The target is a DUF2442 domain-containing protein from Gammaproteobacteria, or possibly one domain of it. The binder is an antibody Fv.

Target sequence: MTLPKVSTVIAKPGYILVLKFTDGKTGEVCIAESLHGPLFEPLRKPENFLLAAVDDFGAVYWPLPECNHTPDYAPDALYRMLG

Starting design: VH: QVQLVQSGAEVKKPGASVKVSCKASGYTSTRFRISWVRQAPGQGLEWMGVIKGDGSAEYAQKLQGRVTMTTDTSTSTAYMELRSLRSDDTAVYYCARDTRHALDVWGQGTTVTVSS VL: DIQMTQSPSSLSASVGDRVTITCRASEDIEYLVSWYQQKPGKAPKLLIYAAARLQTGVPSRFSGSGSGTDFTLTISSLQPEDFATYYCQQNFDKKTFGQGTKLEIK

Here is the predicted structure of the unmutated complex.
């Protein structure tokens, strides 16, 4: 039907995202295996990972202090990872 | 280098409306998200609401129904309109860039005085 | 709405003092607190976000700590330019501010 949208995100140690979706689904996902390459590797620093936020379209992104670099994570991928 | 420049001071009568503008320079419009905060004379900061990048807004509960926040993404300008003004709406009104974790860049403030 | 209660409401201190200001949230807000400094006639300035992360350009004598409901802002050695009003803000839901702490010279 509609694409999943994240409504809230909280970052936790161990590269864990605590998620709530607009349809009420909730859960935790670990994304450690995704944190490689130029875009995502900065998120291996805990102080950067903690900046996880939901953009205005329901995706998770990281508003890093450097304004040119905004990693994001597709909400449908995160939805599928909940188990 | 991100700057927020607000419109000038306003004097209004009770029952009127005021619309304050906030023009952003130095950042991209794809993450254009502005919170509004007011401060009555001698008082603390009060969060009023946020206009989001998708054009939707979220308001403080006590202002629901009296406030409208909008954007014009072509000019990178946010607007806050407060209706049915009362004397206790006299305050400095700030816009600020909202990073979800903080308000990291602030406008200079717009003084709104509501008096009969 | 989430209430933020700051302590103390005002505080007198001397240059060189260590100052601690606390903020208590009415609900668990994880690490989602920011701290601001405001001088008379000026817009607030962000000091700390995500409870403990120092904003770029802010002197290292400022630090933040806490999680859950209890948070602190610490100034390790007070300077003349630090006399101001300080605010906490929760960023969990609807971004409410604490009532402020006025730091005055003794």
């Amino acid at each position: 039907m509609t694409l999943p949208k994240v409504s809230t995100v909280i970052a936790k140690p161990g590269y864990i995202l605590v998620l709530k979706f607009t349809d009420g689904k909730t859960g935790e996902v670990c994304i450690a295996e995704s944190l490689h390459g130029p875009l995502f590797e900065p998120l291996r620093k805990p102080e950067n990972f903690l900046l996880a936020a939901v953009d205005d379209f329901g995706a998770v992104y990281w508003p890093l202090p450097e304004c040119n670099h905004t990693p994001d994570y597709a909400p449908d991928a995160l939805y599928r990872m909940l188990g | 280098q991100v700057q927020l420049v607000q419109s000038g001071a306003e004097v209004k009568k009770p029952g009127a409306s005021v619309k304050v503008s906030c023009k952003a320079s130095g950042y991209t419009s794809t993450r254009f998200r502005i919170s509004w905060v007011r401060q009555a004379p001698g008082q603390g900061l009060e969060w009023m609401g946020v206009i989001k990048g998708d054009g939707s807004a979220e308001y403080a509960q006590k202002l629901q129904g009296r406030v409208t926040m909008t954007t014009d993404t072509s000019t990178s300008t946010a607007y806050m309109e407060l209706r049915s003004l009362r004397s206790d709406d006299t305050a400095v009104y700030y816009c600020a860039r909202d990073t979800r974790h903080a308000l990291d860049v602030w406008g200079q403030g717009t003084t709104v005085t509501v008096s009969s | 709405d989430i209430q933020m209660t700051q302590s103390p409401s005002s505080l007198s201190a001397s240059v060189g003092d260590r100052v601690t200001i606390t903020c208590r949230a009415s609900e668990d807000i994880e690490y989602l607190v920011s701290w601001y400094q405001q001088k008379p006639g000026k817009a607030p300035k962000l000091l700390i976000y995500a409870a403990a992360r120092l904003q770029t350009g802010v002197p290292s004598r400022f630090s933040g700590s806490g999680s859950g409901t209890d948070f602190t802002l610490t100034i390790s050695s007070l300077q003349p330019e630090d006399f101001a009003t300080y605010y906490c803000q929760q960023n969990f839901d609807k971004k409410t501010f604490g009532q402020g702490t006025k730091l005055e010279i003794k």

The site runs from Ile10, Ala11 and Lys12, across the helical Leu50 and Leu51, to an acidic patch where Asp55, Asp56 and Asp72 lie near Tyr61. Target residues have no prefix, while binder residues carry H: or L: for the heavy or light chain, numbered sequentially along each. Every step alters the best design so far, called the parent. All structures and outcomes here are computed, and none has been measured in the laboratory.

The first step combines H:T30R in CDR-H1, H:R100Q in CDR-H3 and L:K94G in CDR-L3. H:Thr30 and L:Lys94 have no steady contact, while H:Arg100 rests on Ala53 and hydrogen-bonds to the Val54 backbone. The variant comes out ahead in the prediction and becomes the parent. H:Gln100 keeps both contacts, L:Gly94 makes none, and H:Arg30 forms salt bridges with Asp55 and Asp72 and lies against Phe57. That charge pairing plausibly outweighs a lost bridge from H:Arg33 to Asp56, though no change is tested alone.

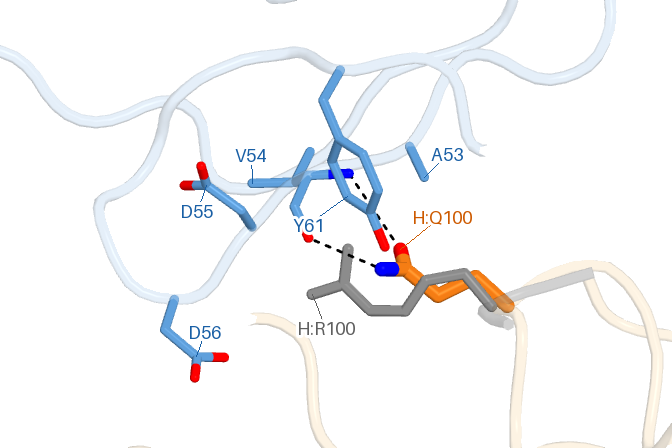
H:R100Q near Ala53 and Val54, with the old side chain gray, the new one orange and target residues blue. Dashes in these pictures mark polar contacts in a single prediction; some don't hold up in repeat predictions, and the text doesn't count them.

Next, H:F32R replaces a CDR-H1 phenylalanine that has no steady hold on the target. The design ranks about level, so the parent stays. H:Arg32 only grazes Asp56, while H:Arg31 loses salt bridges to Asp55 and Asp72. Extra positive charge near this patch is evidently no guarantee of a gain.

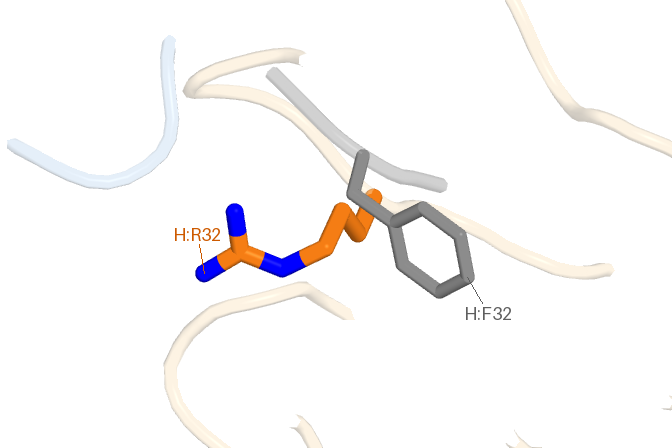
H:F32R, with no target residue close enough to draw.

L:E30L alters a CDR-L1 glutamate that lies against Ile10. This ranks higher and is kept. L:Leu30 lightly touches Ile10, Ala11 and Lys12, and on the other chain H:Arg30, H:Arg31 and H:Phe32 gain backbone hydrogen bonds to Asp56. A nonpolar side chain may suit the surroundings of Ile10 better than a carboxylate, which is costly to strip of water.

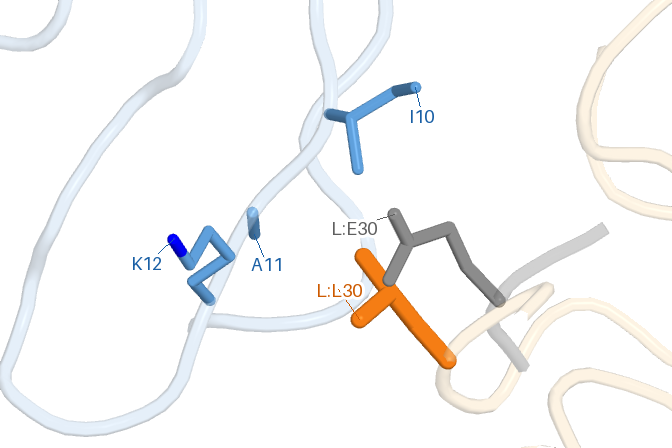
L:E30L beside Ile10, Ala11 and Lys12.

H:R31Y, H:G53N and H:Q100L come together. H:Arg31 rests on Tyr61 and bonds through its backbone to Asp56, H:Gly53 in CDR-H2 brushes Asp56, and H:Gln100 holds Ala53 and Val54. The variant falls far behind in the prediction, with no reliable pose. Leucine has no side-chain group to bond to Val54, but any of the three could be responsible.

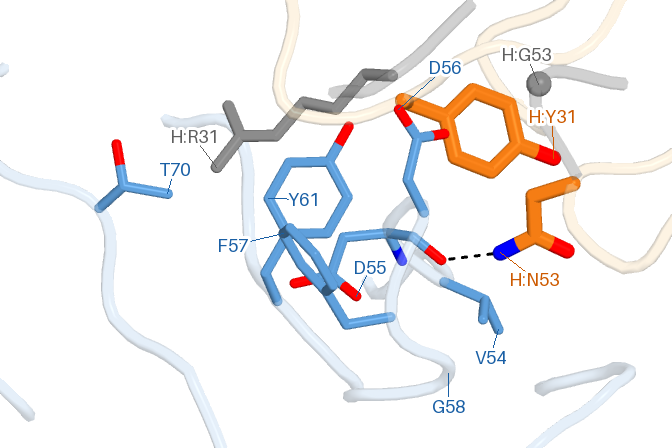
H:R31Y and H:G53N near Asp55, Asp56 and Tyr61.

The following step makes H:S29T, L:Y31D and L:Y49D. H:Ser29 barely reaches Asp56. L:Tyr31 packs against Ala11 and Leu50 and bonds to their backbones, and the framework residue L:Tyr49 covers Leu51. The result ranks much lower, and the model cannot place it with confidence. Swapping two rings for small, charged side chains probably leaves the target's leucines without nonpolar partners.

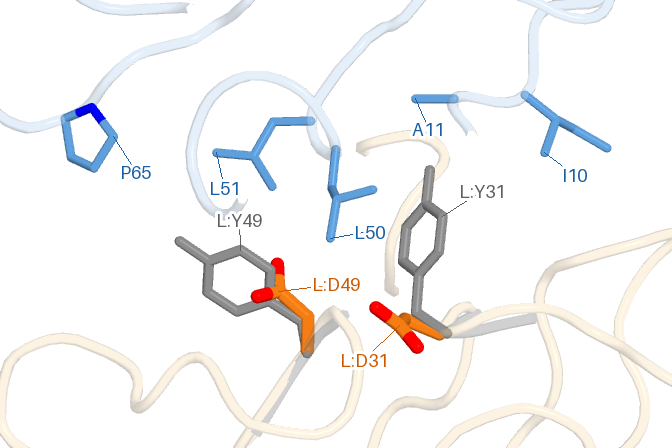
L:Y31D and L:Y49D overlaid on the parent's pose, near Ala11, Leu50 and Leu51.

H:R30S is paired with H:Q100R. H:Arg30 has a salt bridge to Asp55, a backbone bond to Asp56 and packing against Phe57, while H:Gln100 contacts Ala53 and Val54. This design also comes out far behind, without a trustworthy pose. H:Arg100 made the same contacts as glutamine in the starting design, so suspicion falls on serine, which is too short and uncharged to replace H:Arg30.

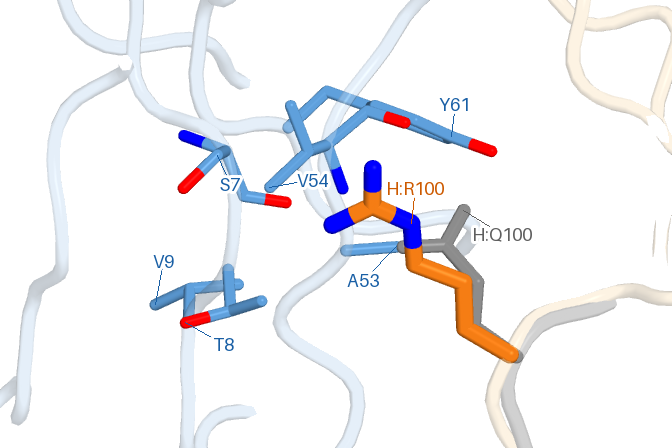
H:Q100R overlaid on the parent's pose, near Ala53 and Val54.

H:G53R and L:A50Y, the latter in CDR-L2, enlarge residues that just touch Asp56 and Leu51, respectively. The pair ranks far lower. H:Arg53 does form a salt bridge with Asp56, and L:Tyr50 packs against Leu50 and bonds to its backbone. However, H:Arg31 loses its bond to Asp56 and H:His101 its bond to Leu50, suggesting that the added bulk displaces existing contacts.

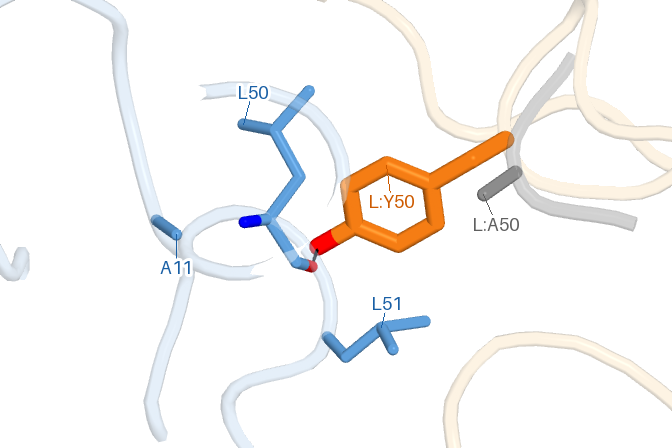
L:A50Y beside Ala11, Leu50 and Leu51.

H:R31Y returns, now with L:R53A. H:Arg31 contacts Asp56 and Tyr61. L:Arg53, in CDR-L2, hydrogen-bonds to Asn48 and the Glu47 backbone, lies against Leu51 and Pro65, and pairs with Glu66. The prediction puts this variant far behind and gives no dependable pose. Alanine cannot maintain such a network, though H:Tyr31, present in both variants that lost their pose with it, may contribute.

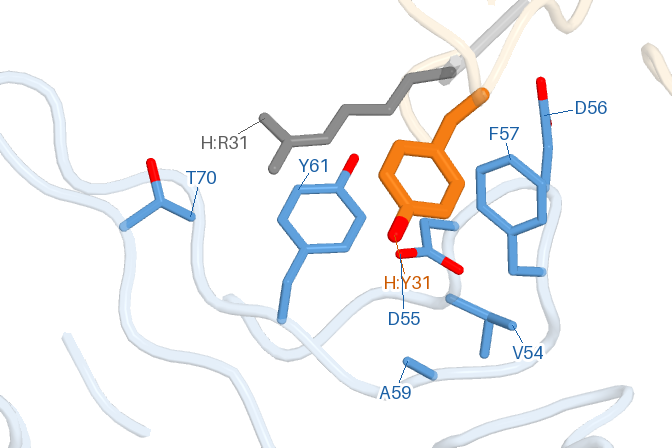
H:R31Y overlaid on the parent's pose, near Asp55, Asp56 and Tyr61.

H:G53L, on its own, replaces the glycine that skims Asp56. It ranks lower. H:Leu53 now presses on Asp56, a poor chemical match for a hydrocarbon. Since asparagine and arginine here also appeared in lower-ranked designs, the loop may need glycine's small size or backbone freedom.

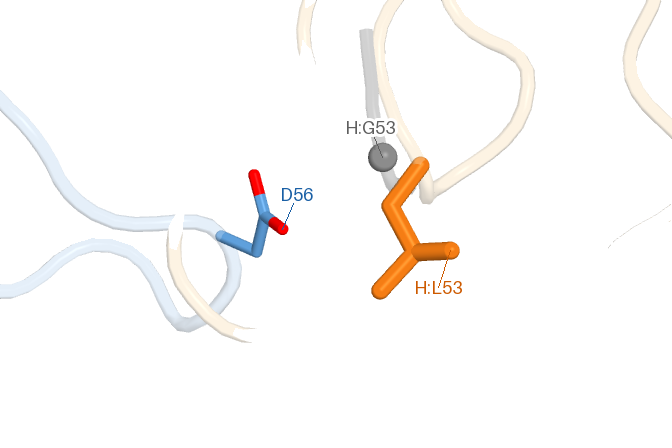
H:G53L beside Asp56.

Another step joins H:R30K, L:Y31L and L:L32S. H:Arg30 grips Asp55, Asp56 and Phe57, L:Tyr31 holds Ala11 and Leu50, and L:Leu32 grazes Ile10. The design lands far behind the parent in the prediction. H:Lys30 only brushes Asp56, L:Leu31 keeps just the Leu50 packing, and L:Ser32 loses contact. Lysine preserves the charge but not the salt bridge, so arginine's longer reach and broad guanidinium group may matter.

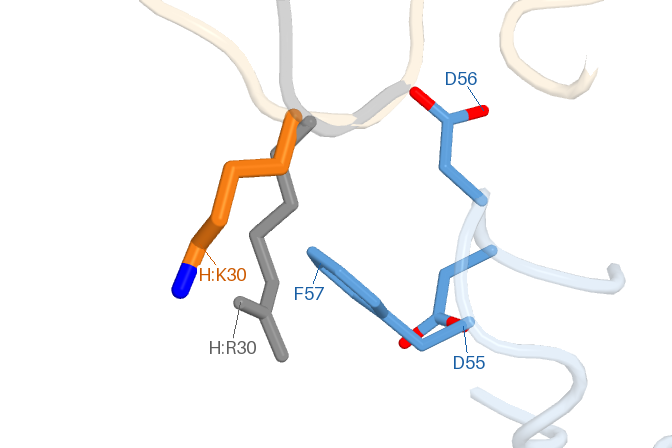
H:R30K near Asp55, Asp56 and Phe57.

With H:R31T and L:Y31M, the changes fall on the arginine at Asp56 and Tyr61 and the tyrosine at Ala11 and Leu50. This variant ranks higher and takes over as parent. H:Thr31 hydrogen-bonds to Asp56, and L:Met31 packs against Leu50, showing that the tyrosine's backbone bonds are dispensable here. H:Arg30 shifts from Phe57 onto Tyr61 and Asp72, perhaps because its smaller neighbor leaves room.

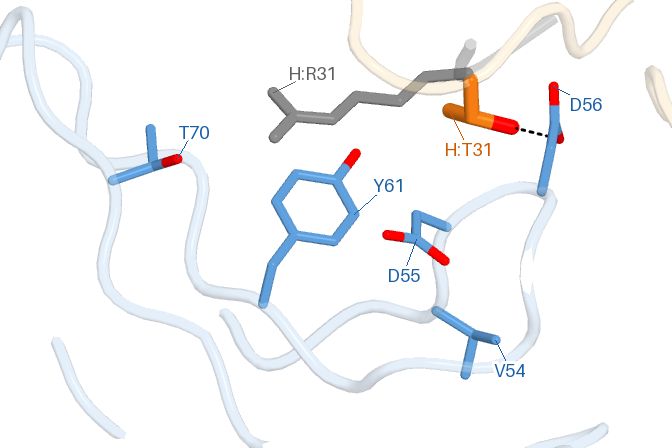
H:R31T near Asp55, Asp56 and Tyr61.

H:R30Y, H:G53D and L:L32K follow. H:Arg30 now bridges Asp55 and Asp72, rests on Tyr61 and bonds to Thr70, while H:Gly53 and L:Leu32 lightly touch Asp56 and Ile10. The variant ranks much lower, and no convincing pose emerges. Each change is a plausible cause: tyrosine cannot form salt bridges, aspartate would repel Asp56, and lysine brings charge to Ile10.

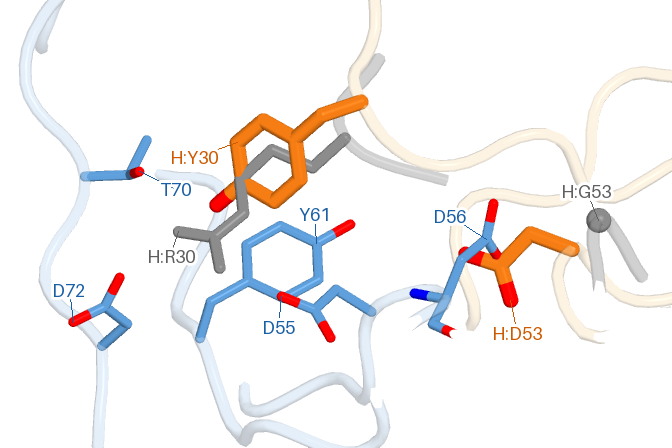
H:R30Y and H:G53D overlaid on the parent's pose, near Asp55, Asp56 and Asp72.

H:T31P replaces the threonine bonded to Asp56, and L:L30I the leucine skimming Ile10, Ala11 and Lys12. Together they come out behind in the prediction. L:Ile30 keeps similar light contacts and adds Pro13. H:Pro31 packs against Asp55 and Tyr61, and H:Arg30 loses its hold on both. Proline, which cannot donate a hydrogen bond, may be crowding the arginine out.

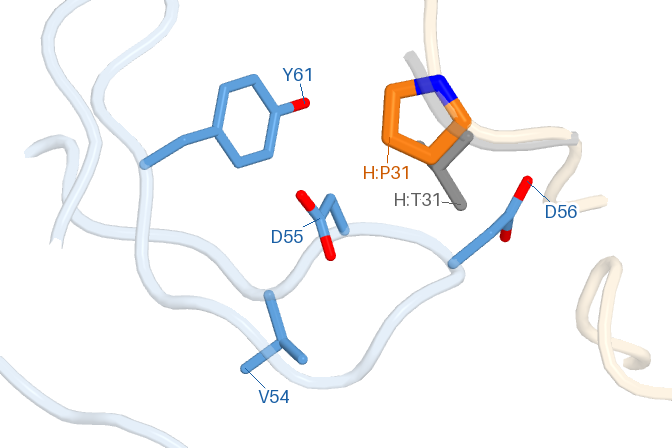
H:T31P near Asp55, Asp56 and Tyr61.

H:S29D changes a serine that now only just reaches Tyr61. The ranking hardly moves, and the parent is retained. H:Asp29 has no steady contact, which probably explains why a negative charge is tolerated there.

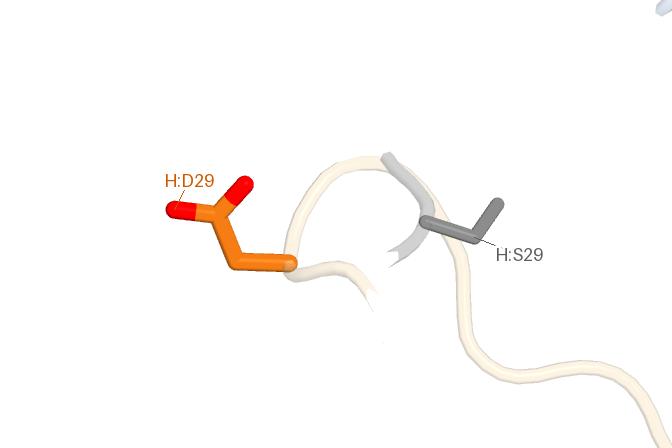
H:S29D, with the parent overlaid on the new pose and no target residue close enough to draw.

H:D54N in CDR-H2 comes with L:L32I and L:Y49L. H:Asp54 and L:Leu32 graze Asp56 and Ile10, and L:Tyr49 covers Leu51. The combination ranks lower. H:Asn54 stays marginal and L:Ile32 packs more closely on Ile10, but L:Leu49 barely meets Leu51, and L:Arg53 lets go of Asn48 and Pro65. The tyrosine ring may both cover Leu51 and support that arginine.

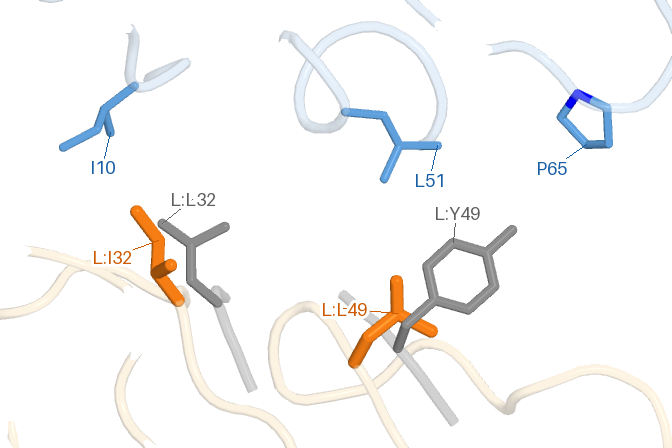
L:Y49L and L:L32I near Ile10, Leu51 and Pro65.

H:T31S is combined with H:F32R. H:Thr31 hydrogen-bonds to Asp56, as does the backbone of H:Phe32. The pair comes out ahead in the prediction and is kept. H:Ser31 lies against Tyr61, H:Arg32 retains the backbone bond, and H:Arg30 regains its own backbone bond to Asp56. H:F32R alone was neutral in an earlier parent, so the gain may come from the serine or from the new context, and the contacts do not settle which.

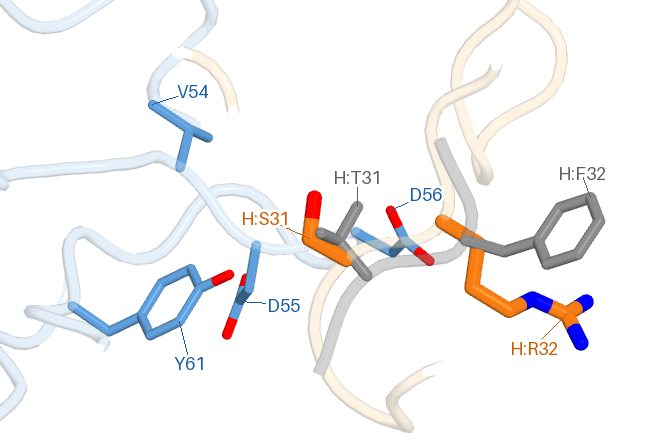
H:T31S and H:F32R near Asp55, Asp56 and Tyr61.

This last design is the best overall, ranking far above the start with a confidently predicted interface. It carries H:T30R, H:R31S, H:F32R, H:R100Q, L:E30L, L:Y31M and L:K94G.

Final design: VH: QVQLVQSGAEVKKPGASVKVSCKASGYTSRSRRISWVRQAPGQGLEWMGVIKGDGSAEYAQKLQGRVTMTTDTSTSTAYMELRSLRSDDTAVYYCARDTQHALDVWGQGTTVTVSS VL: DIQMTQSPSSLSASVGDRVTITCRASEDILMLVSWYQQKPGKAPKLLIYAAARLQTGVPSRFSGSGSGTDFTLTISSLQPEDFATYYCQQNFDGKTFGQGTKLEIK

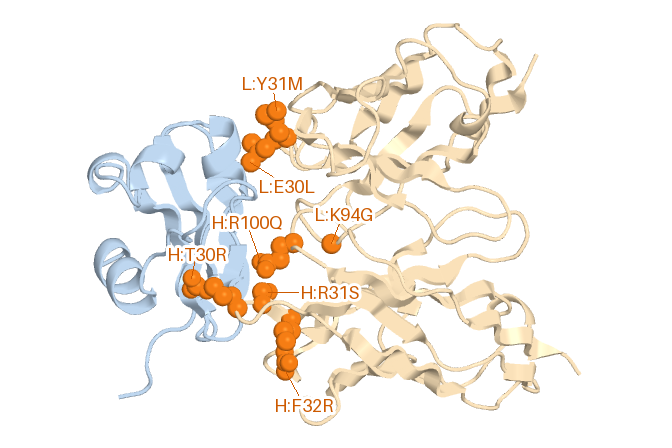
The final complex, with the target pale blue, the binder pale orange and changed side chains as orange spheres.

At the acidic patch, the predictions favor H:Arg30 bridging Asp55 and Asp72, a small polar neighbor such as H:Ser31 or H:Thr31, and a CDR-H1 backbone positioned to bond to Asp56. In the middle, H:Gln100 and H:His101 supply hydrogen bonds to the backbone of Leu51, Ala52 and Val54. On the light chain, nonpolar side chains are favored: L:Leu30 at Lys12, L:Met31 at Leu50, and L:Leu32 and L:Phe92 at Ile10. The ring of L:Tyr49 covers Leu51, and L:Arg53 reaches Glu47, Asn48 and Pro65.

The predictions argue against replacing H:Gly53. With less certainty, because those changes came in groups, they also disfavor giving up H:Arg30, L:Tyr49 or L:Arg53, putting tyrosine or proline at H:31, and setting charges against Ile10, Leu50 or Leu51.